User: What chemical problem does this site on an ACT domain-containing protein from Mycobacteriales pose?

Target: MRTAVVRVNVDPTRVLSPGQLREGMAALQALDADVVHHDPGRELELLIETDDVESAKRTAIELCGRAFNTSPVAGVVTFVSRGTDDDARGVLSGFGLTGEILREPGDDGFDIVYVTLREDDLDRVPESRIHTALEASLNCEVHIRTR

Starting minibinder: SEYFLIRVIPLLKAQKEGGGDENKPNYLMHIFDQDGEVLAARLISRKLRDQLKEALEDMGYEVEEDESGTLDSYVDFREFRRENRKLFQEIYNQ

Predicted structure:
Amino acid sequence: MRTAVVRVNVDPTRVLSPGQLREGMAALQALDADVVHHDPGRELELLIETDDVESAKRTAIELCGRAFNTSPVAGVVTFVSRGTDDDARGVLSGFGLTGEILREPGDDGFDIVYVTLREDDLDRVPESRIHTALEASLNCEVHIRTR
Amino acid sequence: SEYFLIRVIPLLKAQKEGGGDENKPNYLMHIFDQDGEVLAARLISRKLRDQLKEALEDMGYEVEEDESGTLDSYVDFREFRRENRKLFQEIYNQ
Repeated sequence: MRTAVVRVNVDPTRVLSPGQLREGMAALQALDADVVHHDPGRELELLIETDDVESAKRTAIELCGRAFNTSPVAGVVTFVSRGTDDDARGVLSGFGLTGEILREPGDDGFDIVYVTLREDDLDRVPESRIHTALEASLNCEVHIRTR
Repeated sequence: SEYFLIRVIPLLKAQKEGGGDENKPNYLMHIFDQDGEVLAARLISRKLRDQLKEALEDMGYEVEEDESGTLDSYVDFREFRRENRKLFQEIYNQ
């Protein structure tokens, strides 16, 4: 089970007053929703426990629609990073890449992740950029290899 | 070296509870690349958020904090993570 972070515009037609926006936020608090507030208050992020992007969007839209009495629109969905191979595949996909992922235990209790890419991929995207992004997502030692 | 944005923003419940349990994961940390894409997202505690702020300041990075409690800092991420491996382990393991 993953945690999705769903960006939501709660008032896409801009019909709510500042007071109504505050009432909607209070209603979200009363529902015990996990919310990140963005000023000036028409966009927020909800944390939804799900593995499925479409389920995350549907749940976020339903909660915000109830809280604000509007027809919200869901935007970008990202997932809380767990340091998994799926997170690594997500990073590669963001560069337009695919690759083989091999995880091994390291000496100090940290995993070592080997990512095998095609040589042609490294001509298009700098290896250092891919490497840093993978380390940020995985928080472990990463080695990029070619075939 | 590539500079990335680290942003830590409080969840709504962190604002309402008035600082309650410092170990509750009530803050959302994002790491953004130079194009604004999210590379990583973690829920962290106020304790870890405060340790992160101190580590950033100790290394000389500028830390901006707004009225909502959102922290922003642009960092040489590889250098920062390498110098703060224990902190990042705690961030990813809670």

Expert: The site spreads across strands, helices and loops, mixing greasy side chains with charges and exposed backbone. A binder must cover the greasy parts while replacing the hydrogen bonds that polar groups give up with water. All structures and binding outcomes here are computed, not measured. Each design is compared with the template, the best binder so far, and mutations always refer to the binder.

User: Does p.Leu12Met + p.Phe77Val bind more tightly or more loosely than the starting template?

Expert: Neither; it is predicted to bind about as well. In helix 1, Met12 keeps leucine's contacts with target Gln29 and Val35, including the backbone hydrogen bond, but loses Met25. In helix 3, the smaller Val77 no longer reaches target Ala136. Both lost contacts seem dispensable here.

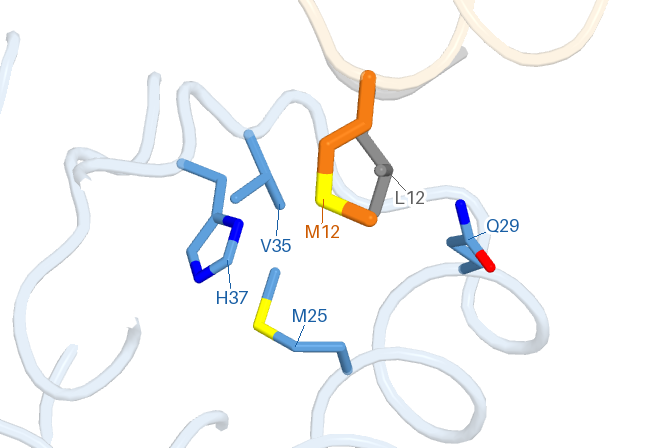
Binder p.Leu12Met near target Met25, Gln29 and Val35, with the old side chain gray, the new orange and target residues blue. In every panel, a dashed line is a polar contact in that particular model; the text goes by what most predictions agree on, which may be fewer bonds.

User: True or false: p.Leu11Tyr + p.Arg85Lys would cost some binding.

Expert: True, predicted binding falls. Loop residue Tyr11 meets target Val36 and Leu47 as leucine does, though its polar ring may suit them less. In helix 4, Lys85 loses arginine's salt bridge to target Asp108. Either could be responsible.

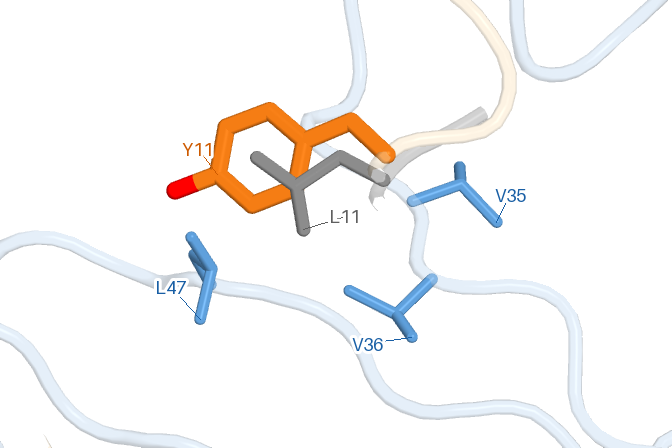
Binder p.Leu11Tyr beside target Val35, Val36 and Leu47.

User: Classify binding with p.Ala40Arg + p.Arg78Glu as increased, decreased or unchanged.

Expert: Greatly decreased, in the prediction. Ala40 in strand 3 only grazes the target, whereas arginine reaches its Ser81, Val91 and Ser137. In helix 3, Glu78 trades arginine's packing against target Thr132 for a hydrogen bond, but lies near target Glu135. Repulsion between these acids may outweigh the added contacts.

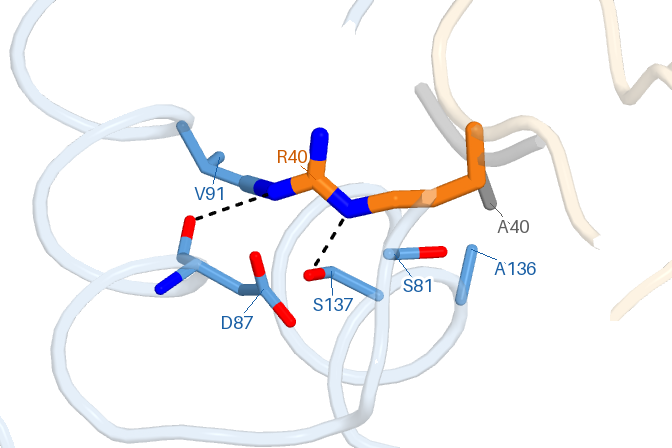
Binder p.Ala40Arg with target Ser81, Val91 and Ser137.

User: Up, down or flat: how does p.Leu39Ile + p.Ala40Arg affect binding?

Expert: Down, as modelled. In strand 3, Leu39 covers target Ala133 and Ala136, while isoleucine, branching closer to the backbone, keeps only Ala133. Arg40 hydrogen-bonds to the backbone of target Ser137, apparently without compensating.

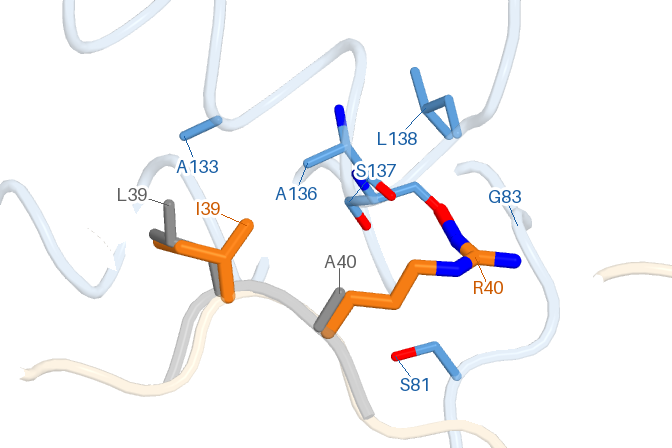
Binder p.Leu39Ile + p.Ala40Arg near target Ser81, Ala133, Ala136 and Ser137.

User: Is p.Leu28Ala + p.Ala41Leu tighter or looser?

Expert: Neither; expected binding is similar. Shrinking Leu28 in strand 2 gives up target Val5 and most contact with Val36. In strand 3, Leu41 picks up Val5 and keeps alanine's backbone hydrogen bonds to target Ser81. One leucine may be standing in for the other.

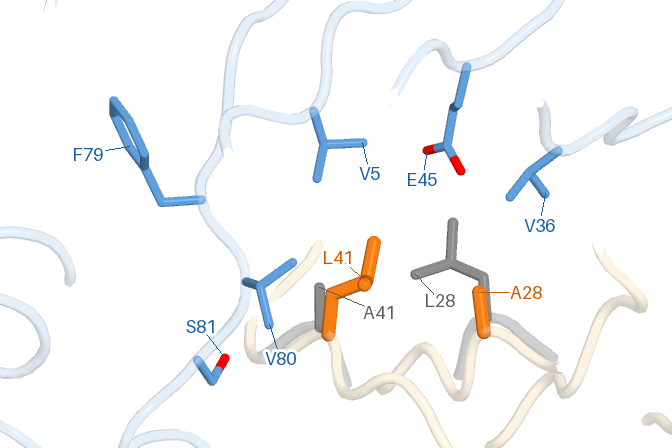
Binder p.Leu28Ala + p.Ala41Leu around target Val5, Val36 and Ser81.

User: True or false: p.Leu12Val + p.Leu28Tyr would weaken binding.

Expert: True, the prediction is weaker. Val12 leaves target Met25, Gln29 and Val35 for Asp32 and Asp34, poor company for a hydrocarbon, and the backbone bond to Val35 goes. Tyr28 keeps target Val36 but exchanges Val5 for Leu47. Binder Lys13 also loses its salt bridge to target Asp34, suggesting that helix 1 has slipped.

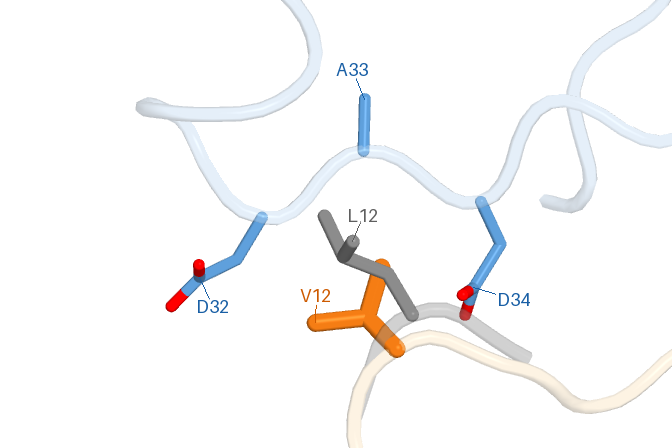
Binder p.Leu12Val near target Asp32, Ala33 and Asp34, with the old binder overlaid on the new pose.

User: Is binding increased, decreased or unchanged with p.Leu11Val + p.Gln89Phe?

Expert: Decreased, computationally. The shorter Val11 loses target Val36 and Leu47 and rests against Asp34. In helix 4, Phe89 meets target Phe110 just as glutamine does. The lost hydrophobic cover is a plausible cause.

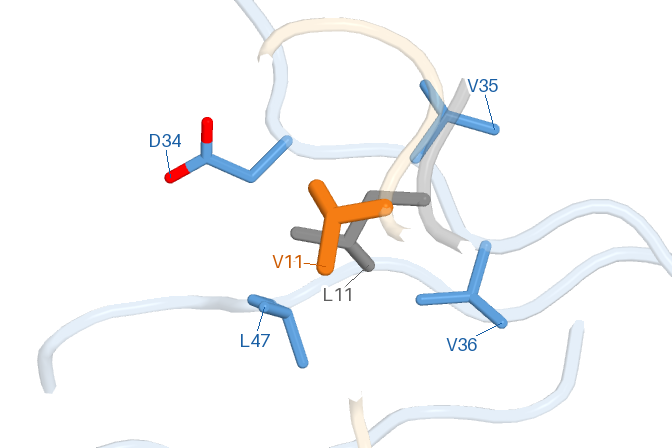
Binder p.Leu11Val with target Asp34, Val36 and Leu47.

User: Up, down or flat for p.Phe4Asp + p.Arg85Lys?

Expert: Predicted binding goes up, and this design becomes the template. In strand 1, Asp4 largely gives up phenylalanine's contact with target Thr132. Lys85 this time keeps the salt bridge to target Asp108 and also lies against Phe110. Elsewhere, binder Asp33 pairs with target Arg129, and binder Ala40 settles against target Ala136. Better charge pairing may help, but neither mutation can be credited alone.

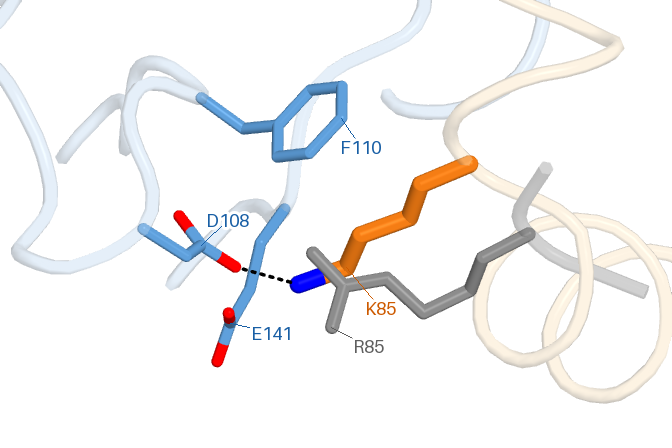
Binder p.Arg85Lys near target Asp108, Phe110 and Glu141.

User: Does p.Leu11Val + p.Ala40Ser bind more tightly or more loosely than this new template?

Expert: Far more loosely, by prediction. Val11 exchanges target Val36 for Leu47. Ser40 stays against target Ala136 and adds hydrogen bonds to its backbone and to Ser81, but binder Ala41 loses one to that serine. Burying a hydroxyl costs hydration, so the new bonds may bring little profit.

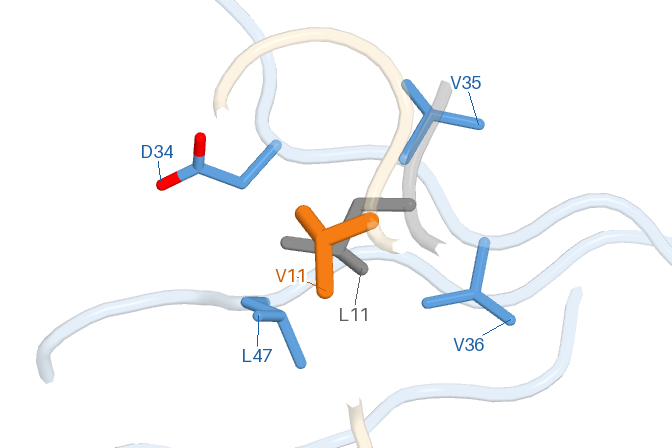
Binder p.Leu11Val beside target Asp34, Val36 and Leu47.

User: True or false: p.Arg42Lys + p.Arg78Ser would cost binding.

Expert: False; the model retains it, and the template stays. In strand 3, Lys42 loses target Val80 but keeps arginine's hydrogen bond to the Ser81 backbone. Ser78 gives up target His131 and a salt bridge to Glu135, instead hydrogen-bonding to Thr132 and Glu135. A positive charge seems optional at 78.

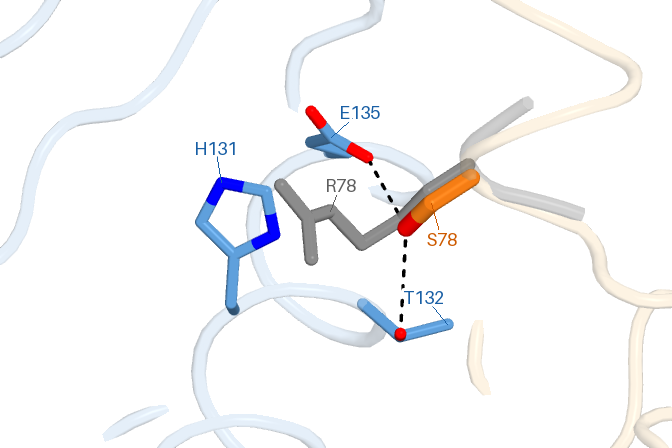
Binder p.Arg78Ser with target His131, Thr132 and Glu135.

User: How would you classify p.Asp33Thr + p.Ala41Leu?

Expert: Predicted binding is sharply decreased, and the binder sits differently. In strand 2, neutral Thr33 loses the salt bridge to target Arg129, while Leu41 loses the backbone bonds to target Ser81. Leu41 is tolerated alongside Ala28, so crowding with the retained Leu28 is possible, as is a penalty for the missing charge.

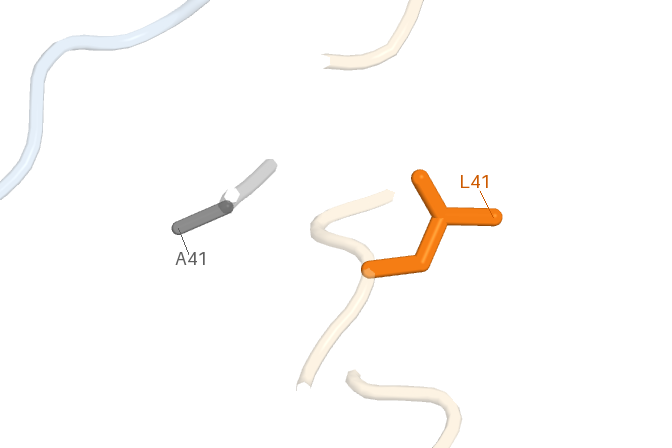
Binder p.Ala41Leu, with the old binder overlaid on the new pose and no target residue close enough to draw.

User: Up, down or flat for p.Leu11Phe + p.Arg78Asn?

Expert: Down, in the model. Phe11 extends leucine's contact with target Val36 to Asp34, Val35 and Leu47. Asn78 hydrogen-bonds to target Thr132 but loses His131 and Glu135. Since serine is tolerated at 78, the ring may be an awkward fit, though the contacts do not settle it.

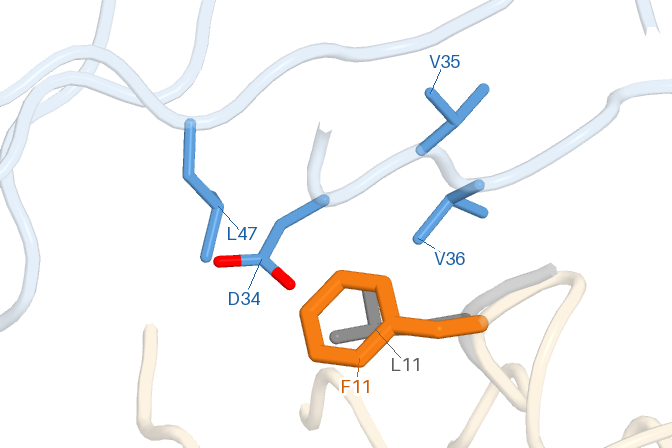
Binder p.Leu11Phe among target Asp34, Val35, Val36 and Leu47.

User: Is p.Leu39Arg + p.Lys85Gly tighter or looser?

Expert: Much looser, as predicted. Arg39 shifts from target Ala133 to Thr132 while keeping Ala136, bringing charge onto a nonpolar patch. Gly85 loses the salt bridge to target Asp108 and nearly all contact with Phe110, and glycine can destabilize a helix. Both plausibly hurt.

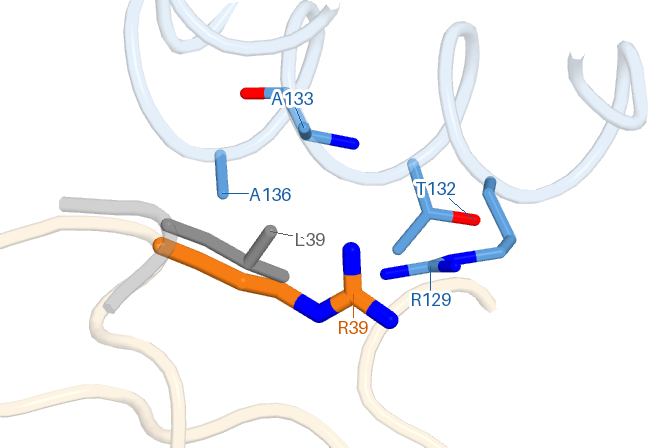
Binder p.Leu39Arg near target Thr132, Ala133 and Ala136.

User: True or false: p.Leu12Arg + p.Arg81Tyr would cost binding.

Expert: True, with a large predicted loss. Arg12 keeps target Gln29 and Val35 but loses Met25. In helix 3, Tyr81 still meets target Asn139 and the Cys140 backbone, but cannot replace arginine's salt bridge to Glu135. Binder Arg78 loses its bridge there too, which may leave that acid without a partner.

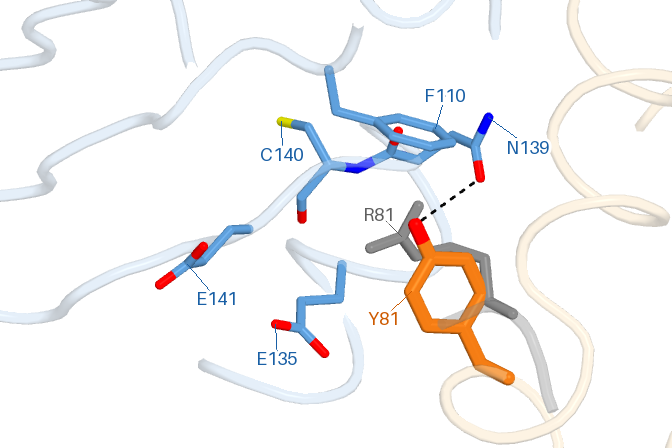
Binder p.Arg81Tyr with target Glu135, Asn139 and Cys140.

User: Increased, decreased or unchanged with p.Asp4Thr + p.Lys86Glu?

Expert: Increased in the prediction, making this the template. Position 4 only brushes target Thr132 before and after, as does position 86, in helix 4, with target Phe110. Binder Glu2 gains contacts with target Ser128 and Arg129. Threonine suits strands and might steady this region, but the mutated residues' own contacts do not explain the gain.

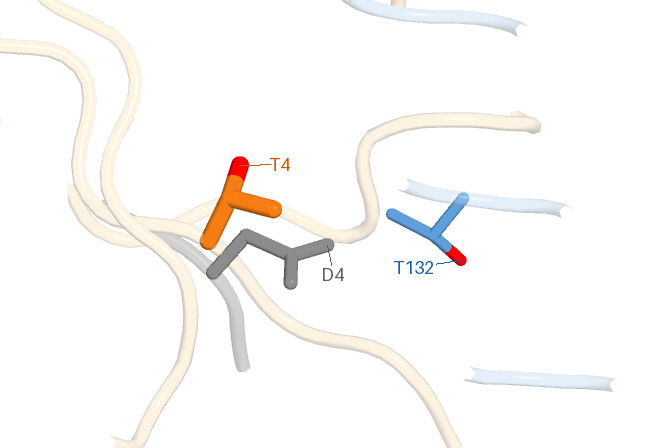
Binder p.Asp4Thr near target Thr132.

User: Up, down or flat for p.Leu28Tyr + p.Gln89Asn?

Expert: Down, by the computed comparison. Tyr28 keeps target Val5 and Val36, and Asn89 keeps target Phe110, while binder Val38 loses target Thr78. That loss also occurs in a tolerated design, so the cause is unclear.

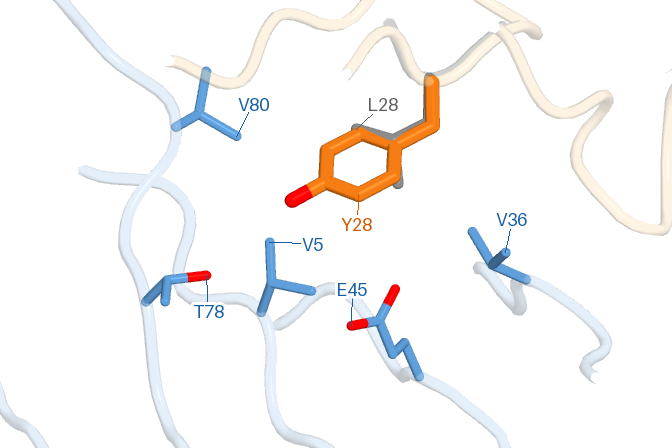
Binder p.Leu28Tyr near target Val5, Val36 and Thr78.

User: Does p.Leu12Trp + p.Ala40Leu bind more tightly or more loosely?

Expert: Much more loosely, the model says. Trp12 keeps target Gln29 and Val35 but loses Met25. Despite its size, Leu40 has less contact with target Ala136 than alanine does. Binder Ile31 also loses Ala136, and binder Phe88 its hydrogen bond to target Asn139, suggesting that bulk pushes the surfaces apart.

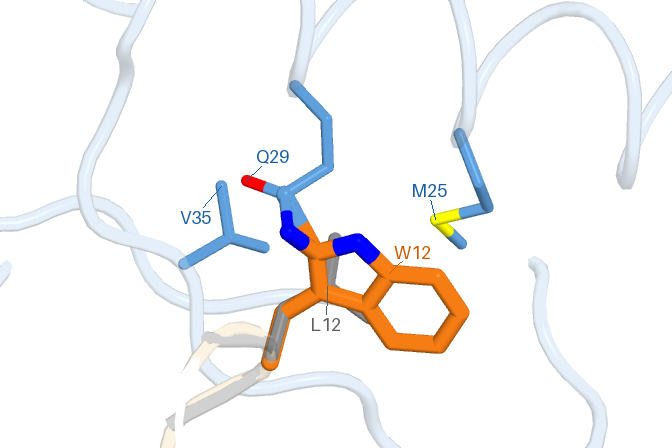
Binder p.Leu12Trp beside target Met25, Gln29 and Val35.

User: Which design is best overall?

Expert: The one carrying p.Phe4Thr + p.Arg85Lys + p.Lys86Glu. It is predicted to bind far better than the start, with a confidently modelled interface.

Its sequence: SEYTLIRVIPLLKAQKEGGGDENKPNYLMHIFDQDGEVLAARLISRKLRDQLKEALEDMGYEVEEDESGTLDSYVDFREFRRENKELFQEIYNQ

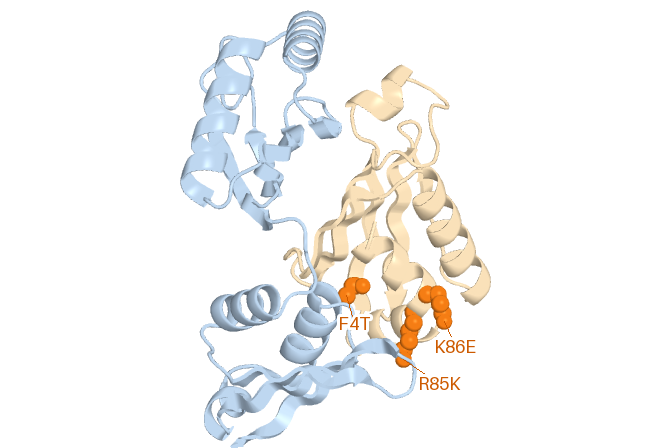
The final complex, with the target pale blue, the binder pale orange and side chains that differ from the start as orange spheres.

User: What does this target want from a binder?

Expert: Because mutations come in pairs, preferences at single positions remain inferences. The predictions favor moderately sized hydrophobic residues: binder Leu12 against target Met25, Gln29 and Val35, Leu28 against target Val5 and Val36, and Leu39 against target Ala133 and Ala136. They also favor keeping binder Leu11 and a small, nonpolar Ala40, since every design replacing either fares worse.

Backbone hydrogen bonds join binder Leu12 to target Val35 and binder Ala41 to target Ser81. The favored design also matches charges, pairing binder Lys13 with target Asp34, binder Asp33 and Asp35 with target Arg129, binder Arg81 with target Glu135, and binder Lys85 with target Asp108. Binder position 4 needs no aromatic ring, and 77 and 78 tolerate smaller residues.

The predictions argue against bulk at binder position 40, charge at 12 or 39, tyrosine at 28, an acid facing target Glu135, and removing the charges at binder positions 33, 81 or 85.